Scientist: The target is the DUF695 domain-containing protein from Lysobacter psychrotolerans. Everything said here about binding, structures and outcomes alike, comes from computed predictions, not from measurements.
Target sequence: MVDATMASNLNWTSASHEGDDGISTVRLRQLDASFNFRALPERLNLLWNGADTDAGRDAMARFEQRVLARLANDEDTALVLVFVEPDHGEFVFHSRSTTAFLAMLESLEQESAPYPIEIDHESDPDGQFYRDYAAELRG
Starting binder sequence: DDDDDDDDDDDAERLAERLFKEALKAAEEKLLDEIEEFRRLNNDPEELEPFVRFARILFMYAVYRIERRFRRFRTRPPDEDGFGLFLQELLAQ

Backbone model:
């Protein structure tokens, strides 16, 4: 049961499936009615390569925690979807601009090795990517 | 102007488009196979519908990944060795 009175109003809906190659997970951030995709029209899909080892998965989890902490009160960038596959992860952000997104990434605490990420960017001012998955997850 | 320049570029793009369509078809067939197997093992409609929704989510994500790789190929086509790797990655979706 999700506590509806949380100050951040950040709730996640998740689903998982165990396939032949391991567990696939989708996590959807529950966005309140005031969330405005048109204010954050740039969709950034961050692909994390290297989730097929314990060390890679641990590094990805630390990255996610840093991102969540950094974005807790951020008005320029929001994390809205996370896909976790056996060999990779994908984090879906919406941001005011690619410049704002990159500034957010540069502000994260660095580790000794570079993060194993690739970033894909598209304009998505209606939040259609998110809405398609939300429709399927919430039924 | 059309000429008899190197057909390898046109052939490679046609091959990539064919493999892209084959990857989409394979992803769809995998989805249908998973649904049919679940239905064979479980006749409860209340359990089937959540499973079908999640299978559709996996299909949607697979299609997105296939389209992203094809888009990357069109914008930065690999050399000969990289083309083979790209095709193997596309087929693995």
């Amino acid at each position: 049961m999700v506590d509806a009175t949380m100050a951040s109003n950040l709730n996640w809906t998740s689903a998982s499936h165990e396939g032949d190659d391991g567990i696939s997970t989708v996590r959807l951030r529950q966005l309140d009615a005031s969330f405005n995709f048109r204010a954050l029209p740039e969709r950034l899909n961050l692909l994390w390569n290297g989730a097929d080892t314990d060390a890679g998965r641990d590094a990805m989890a630390r990255f996610e925690q840093r991102v969540l902490a950094r974005l807790a009160n951020d008005e320029d960038t929001a994390l809205v979807l996370v896909f976790v596959e056996p060999d990779h992860g994908e984090f879906v952000f919406h941001s005011r601009s690619t410049t704002a997104f990159l500034a957010m990434l540069e502000s994260l605490e660095q580790e000794s090795a570079p993060y194993p990420i690739e970033i894909d960017h598209e304009s998505d001012p209606d939040g259609q990517f998110y809405r398609d998955y939300a429709a399927e997850l919430r039924g | 102007d059309d000429d008899d320049d190197d057909d390898d570029d046109d052939d490679a793009e046609r091959l990539a488009e064919r493999l892209f369509k084959e990857a989409l078809k394979a992803a769809e067939e995998k989805l249908l196979d998973e649904i049919e197997e679940f239905r064979r093992l479980n006749n409860d409609p209340e359990e089937l519908e959540p499973f079908v929704r999640f299978a559709r989510i996996l299909f949607m994500y697979a299609v997105y990944r296939i389209e992203r790789r094809f888009r990357r190929f069109r914008t930065r086509p690999p050399d000969e060795d990289g083309f083979g790797l790209f095709l193997q990655e596309l087929l693995a979706q």

Scientist: The first candidate changes one residue in the binder's second helix: arginine 68 to valine. How does it fare?

Colleague: Predicted binding is about unchanged, so the starting design remains the best design so far. Arg68 forms a salt bridge with the target's Glu90 and packs against its Asp120. Val68 keeps only the Asp120 contact. Binder Arg65 picks up a salt bridge with Glu90 in the new model, which may offset the lost charge pairing.

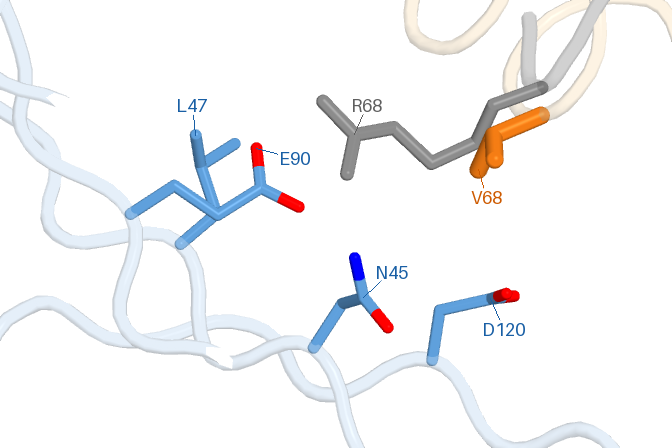
Close-up of arginine 68 to valine, with the old side chain in gray, the new one in orange and the target's Asn45, Leu47, Glu90 and Asp120 in blue. In every panel, a dashed line is a polar contact in that particular model; the text counts only contacts that most of the models share.

Scientist: Next is methionine 60 to lysine, also in helix 2.

Colleague: Again there is no real predicted change, and the mutation isn't carried forward. Met60 lies against the target's Asp132, Tyr133 and Glu136, and Lys60 touches the same three. Lysine has a long, flexible chain like methionine's, and its positive charge suits a site with two acids, so the swap is plausibly tolerated.

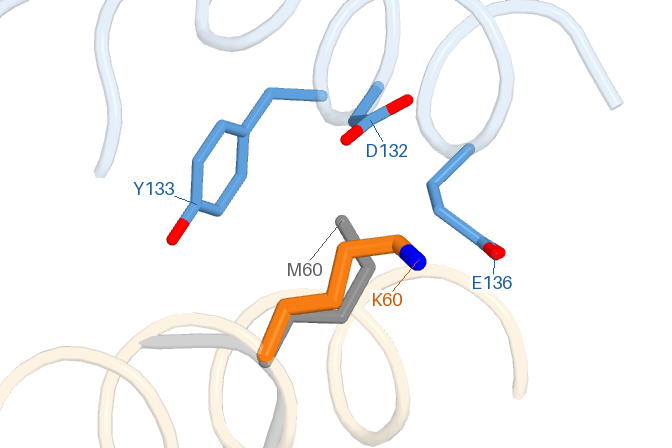
Close-up of methionine 60 to lysine, with the target's Asp132, Tyr133 and Glu136.

Scientist: What about phenylalanine 54 to isoleucine, in the same helix?

Colleague: This one is a predicted gain, and Ile54 is carried forward. Phe54 packs on the target's Ala15, Ser16, His17 and Val26. Ile54 sits instead against Ala4, Met6 and Ala15, a more uniformly nonpolar set. A compact, greasy side chain probably suits those neighbors better than a bulky ring.

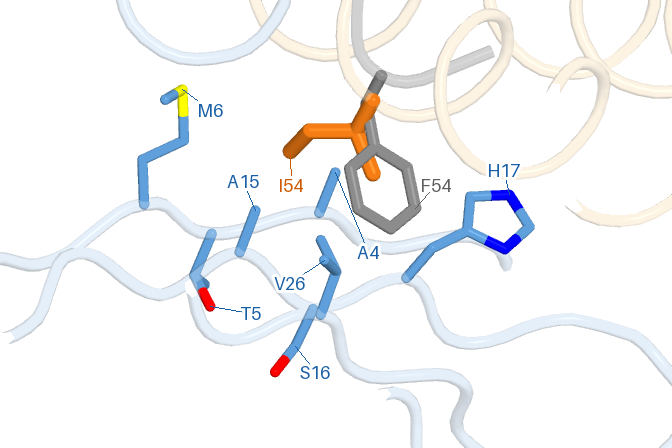
Close-up of phenylalanine 54 to isoleucine, with the target's Ala4, Thr5, Met6, Ala15, Ser16, His17 and Val26.

Scientist: The following candidate pairs methionine 60 to tryptophan with arginine 65 to glutamine, both in helix 2.

Colleague: The pair is predicted to diminish binding, so the best design so far stands. Trp60 still meets the target's Asp132 and Glu136 but loses Tyr133. At position 65, arginine's packing on the target's His88 gives way to a hydrogen bond from glutamine to the same residue. Glutamine also lacks arginine's positive charge, which may matter beside acidic residues, but the two mutations can't be separated here.

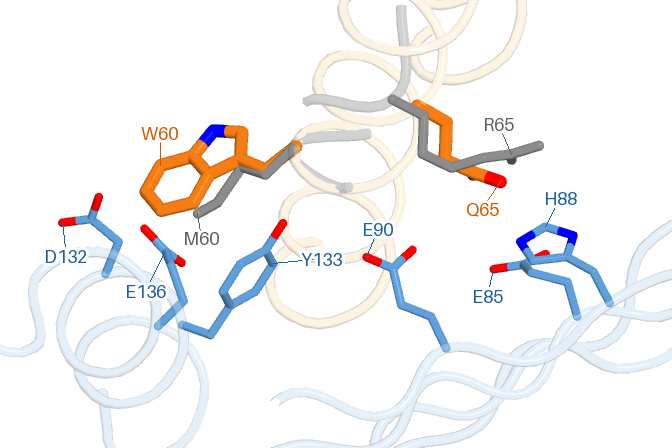
Close-up of methionine 60 to tryptophan and arginine 65 to glutamine, with the target's Glu85, His88, Glu90, Asp132, Tyr133 and Glu136.

Scientist: Now phenylalanine 38 to arginine, in helix 1, together with isoleucine 54 to tyrosine, in helix 2.

Colleague: A predicted loss, and neither mutation is kept. Phe38 packs on the target's Val2, whereas Arg38 only grazes Asp3. Tyr54 leaves Ala4 and Met6 for Ser16, His17 and Ser24, keeps Ala15, and hydrogen-bonds to the backbone of Ser24. That new bond evidently doesn't rescue the pair. Both changes put polar groups where nonpolar ones had been, a likely cost, though the blame can't be divided.

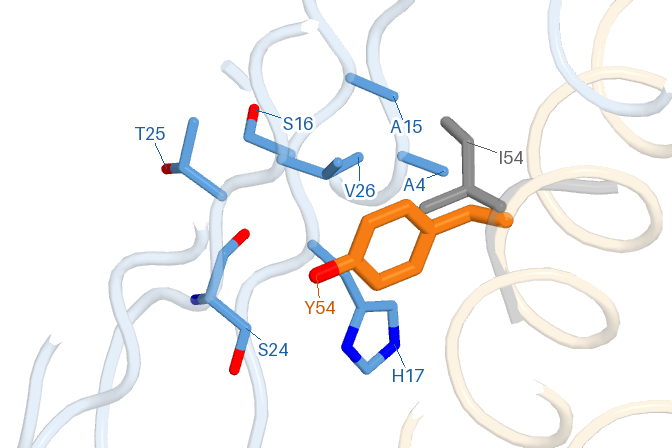
Close-up of isoleucine 54 to tyrosine, with the target's Ala4, Ala15, Ser16, His17, Ser24, Thr25 and Val26.

Scientist: How does methionine 60 to tyrosine do alongside arginine 68 to alanine?

Colleague: The prediction hardly moves, so the best design so far is retained. Tyr60 holds on to the target's Glu136 but not Asp132 or Tyr133, and Ala68 has no lasting target contact where arginine had paired with Glu90. Elsewhere, binder Glu34 gains a hydrogen bond to the target's His17 and Phe51 reaches Asp3. Those gains may balance the losses.

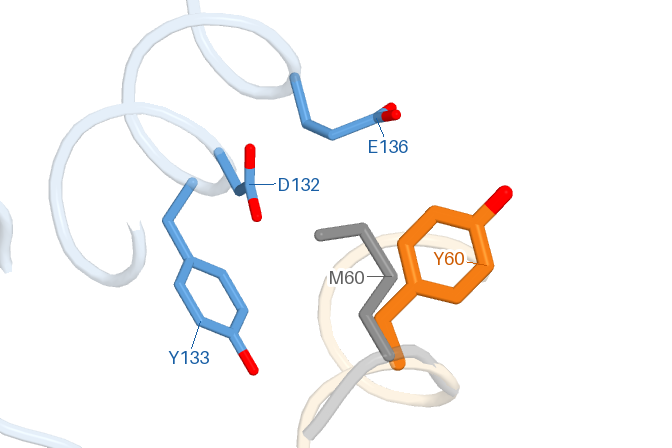
Close-up of methionine 60 to tyrosine, with the target's Asp132, Tyr133 and Glu136.

Scientist: And methionine 60 to glutamine with arginine 65 to tryptophan?

Colleague: A large predicted loss, so both are dropped. Gln60 keeps only Tyr133 of methionine's three target contacts. Trp65 packs on the target's Leu47 as well as His88, so it isn't short of contacts, but it gives up a positive charge near Glu90. That could contribute, yet the contacts alone don't account for so large a drop, and the pair hides which mutation matters more.

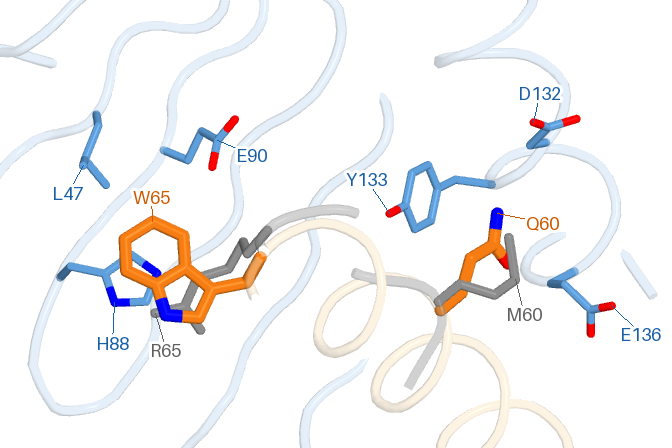
Close-up of methionine 60 to glutamine and arginine 65 to tryptophan, with the target's Leu47, His88, Glu90, Asp132, Tyr133 and Glu136.

Scientist: The next candidate returns to helix 1, with leucine 41 to arginine.

Colleague: It is predicted to boost binding, and Arg41 joins Ile54 in the best design so far. Leu41 has no steady contact with the target, and Arg41 makes only a marginal one with Met1. Binder Arg65 also gains a hydrogen bond to the target's His88. These changes are too small to explain the gain with any certainty.

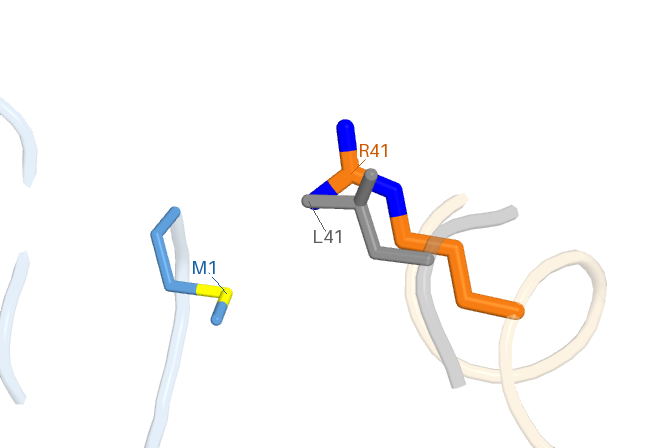
Close-up of leucine 41 to arginine, with the target's Met1.

Scientist: Then phenylalanine 51 to tyrosine with arginine 68 to glutamine, both in helix 2.

Colleague: Together they bring a predicted loss, and the best design so far is unchanged. Phe51 packs on the target's Val2, Asp3 and His17; Tyr51 keeps His17, adding a hydrogen bond to it, but loses the other two. Gln68 can't replace arginine's salt bridge with Glu90, though Arg65 forms one instead. The reduced packing at position 51 is a reasonable suspect, not a proven one.

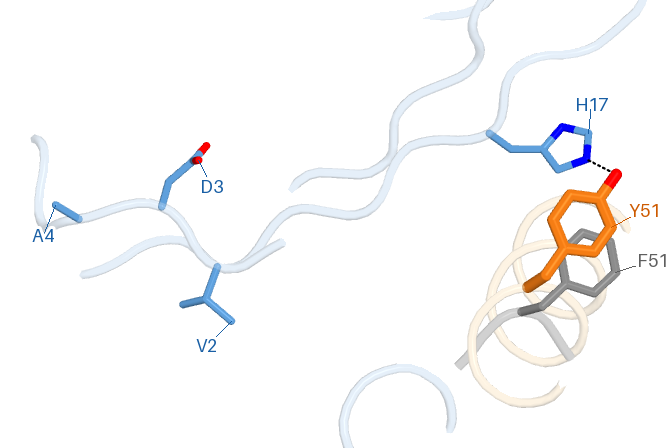
Close-up of phenylalanine 51 to tyrosine, with the target's Val2, Asp3, Ala4 and His17.

Scientist: What does phenylalanine 38 to tyrosine do by itself?

Colleague: It causes a large predicted loss, so phenylalanine stays. In the current model Phe38 lightly touches the target's Val2, while Tyr38 has no steady target contact. Two hydrogen bonds elsewhere also vanish, from Tyr64 to Glu90 and from Arg65 to His88. The added hydroxyl may be unwelcome in a nonpolar spot, but the contacts don't fully explain such a big effect.

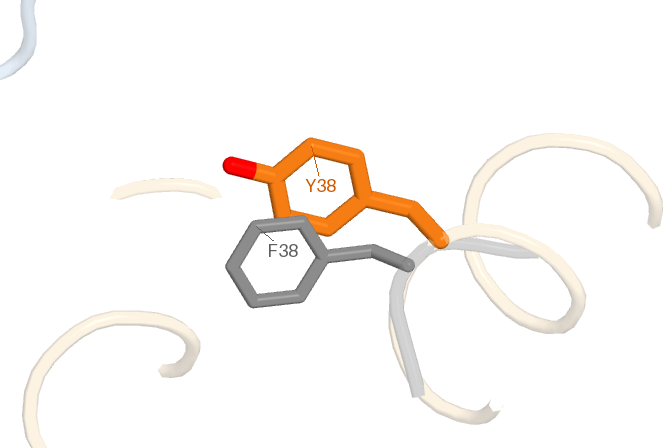
Close-up of phenylalanine 38 to tyrosine, with the old binder laid onto the new pose and no target residue close enough to be drawn.

Scientist: Another helix 2 pair: isoleucine 54 to tryptophan and tyrosine 61 to methionine.

Colleague: Predicted binding falls sharply, and neither is adopted. Trp54 gives up Ala4, Thr5 and Met6 and spreads over the target's Ser16 through Val26, while binder Leu58 loses His17 and Ser24. Met61 still packs on Phe83 and Tyr133, but not on Glu85 or Glu90, and loses the hydrogen bonds to His88 and Glu90. Methionine's side chain can't readily replace those polar links, a likely part of the loss, though position 54 changes too.

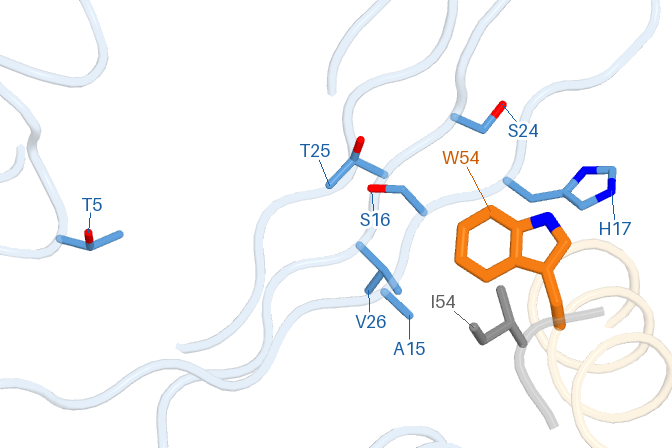
Close-up of isoleucine 54 to tryptophan, with the target's Thr5, Ala15, Ser16, His17, Ser24, Thr25 and Val26.

Scientist: What happens with isoleucine 57 to valine plus leucine 58 to phenylalanine?

Colleague: The pair gives a predicted gain, and both mutations are carried forward. Val57 keeps the target's Tyr133, Glu136 and Leu137 but releases Val26. Phe58 retains His17 and Ser24 and adds Thr25 and Val26, so the larger ring seems to cover the patch its smaller neighbor leaves. The credit belongs to the pair, since neither change is tested alone.

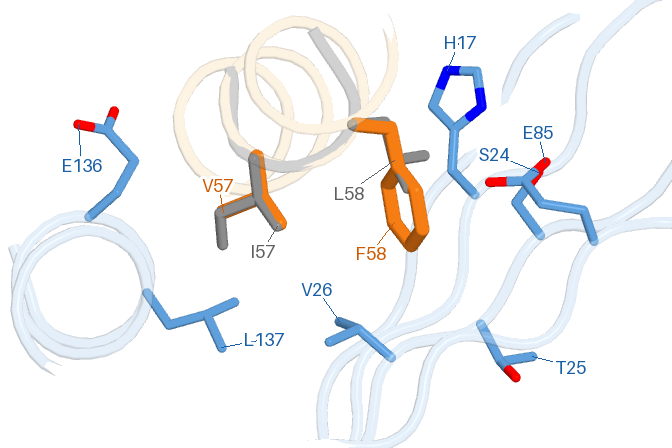
Close-up of leucine 58 to phenylalanine and isoleucine 57 to valine, with the target's His17, Ser24, Thr25, Val26, Glu85, Glu136 and Leu137.

Scientist: Next, proline 50 to glutamine with tyrosine 64 to histidine, both in helix 2.

Colleague: No meaningful predicted change, so the best design so far holds. Gln50 just brushes the target's Thr5 and Met6, where proline has no steady contact. His64 still packs on Phe129 but exchanges a hydrogen bond to Asn45 for one to Glu90. Histidine is also aromatic and polar, which may be why it serves about as well.

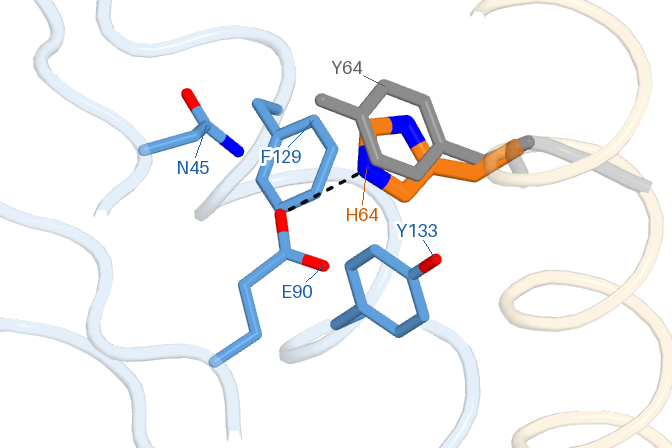
Close-up of tyrosine 64 to histidine, with the target's Asn45, Glu90, Phe129 and Tyr133.

Scientist: How about valine 57 to alanine with arginine 68 to serine?

Colleague: Binding is predicted to stay level, and the pair isn't carried forward. Ala57 reaches only Leu137, losing Tyr133 and Glu136, as expected of a shorter side chain. Ser68 swaps salt bridges with the target's Glu90 and Asp120 for a hydrogen bond to Asp120. Arg65 again pairs with Glu90, perhaps compensating in part.

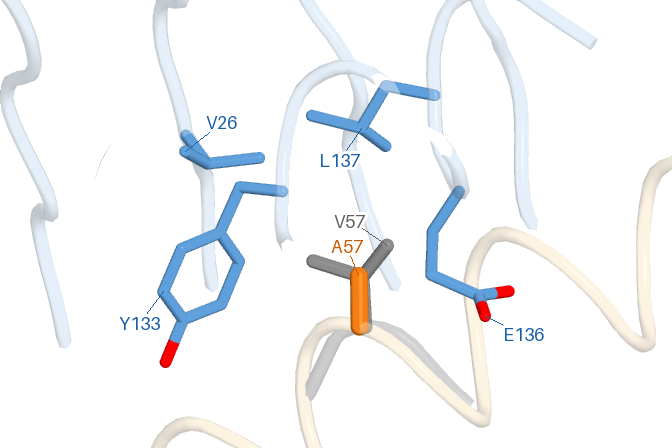
Close-up of valine 57 to alanine, with the target's Val26, Tyr133, Glu136 and Leu137.

Scientist: And glutamate 37 to alanine, in helix 1?

Colleague: This too is predicted to be neutral, so glutamate remains. Glu37 hydrogen-bonds to the backbone of the target's Met1 and packs on Val2; Ala37 merely skims Val2. The hydrogen bond therefore looks dispensable in the predictions.

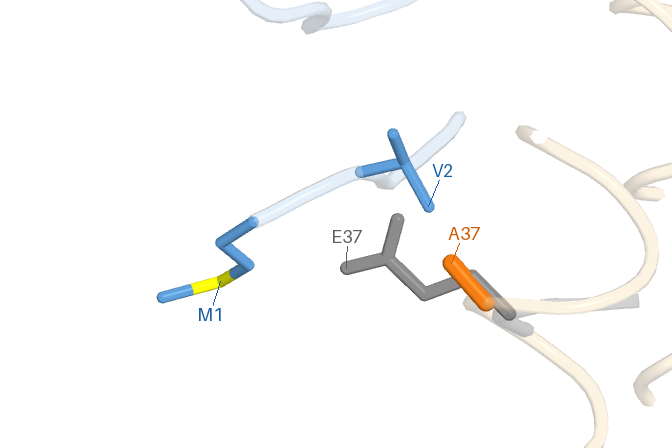
Close-up of glutamate 37 to alanine, with the target's Met1 and Val2.

Scientist: The next candidate has glutamate 34 to proline and arginine 41 to tyrosine, both in helix 1.

Colleague: A severe predicted loss, and both are rejected. Glu34 packs on the target's Val2 and hydrogen-bonds to His17, but Pro34 scarcely meets Val2. Arg41 hydrogen-bonds to the backbone of Val2, and Tyr41 has no steady contact. Proline tends to disrupt helices, so it may disturb this whole edge, where Glu37 and Phe51 lose contacts too. Tyr41 could share the blame.

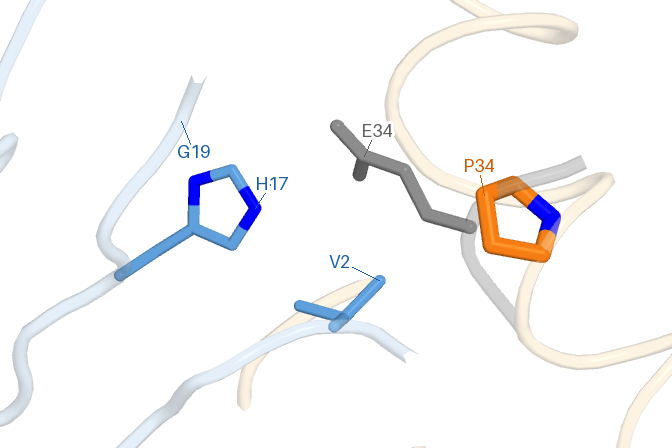
Close-up of glutamate 34 to proline, with the target's Val2, His17 and Gly19.

Scientist: Which design is the overall best?

Colleague: It is the one carrying phenylalanine 54 to isoleucine, leucine 41 to arginine, isoleucine 57 to valine and leucine 58 to phenylalanine. It is predicted to bind far better than the start, and its modelled interface is a confident one.
Final binder sequence: DDDDDDDDDDDAERLAERLFKEALKAAEEKLLDEIEEFRRRNNDPEELEPFVRIARVFFMYAVYRIERRFRRFRTRPPDEDGFGLFLQELLAQ

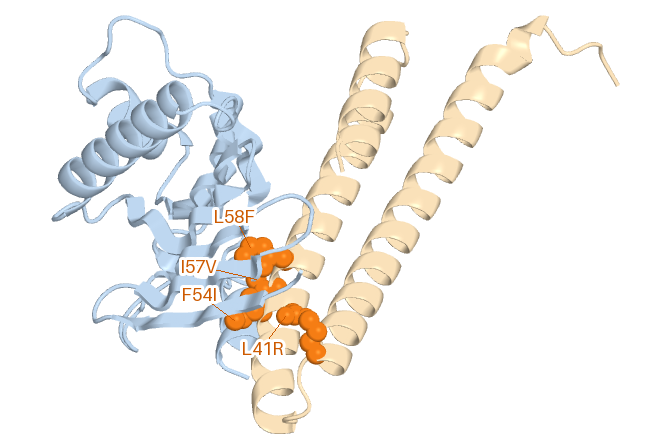
The whole final complex, with the target in pale blue, the binder in pale orange and the side chains that differ from the start as orange spheres.

Scientist: So what does this target want from a binder?

Colleague: The predictions favor a mostly nonpolar stripe along helix 2, flanked by charge. Position 54 wants a compact aliphatic residue: isoleucine beats phenylalanine outright, and the candidates with tyrosine or tryptophan there do worse, though each has a second mutation. Valine 57 with phenylalanine 58 works well as a pair, and alanine at 57 appears tolerable.

Position 38 should stay phenylalanine, since even tyrosine alone is costly. Phenylalanine 51 and tyrosine 61 are also best kept, on less certain evidence, because their replacements came in pairs. Position 64 accepts tyrosine or histidine.

Among the charged positions, arginine 41 helps, for reasons the contacts only partly show. Arginine 65 looks worth keeping beside His88 and Glu90, as both pairs that remove it lose. Arginine 68 is more replaceable: valine alone is neutral, and so are the pairs with alanine or serine. Position 60 accepts lysine, but the tryptophan and glutamine results are clouded by changes at 65.

In helix 1, glutamate 37 can be trimmed to alanine. What the predictions advise against is bulk at 54, polarity at 38 and, more tentatively, proline at 34.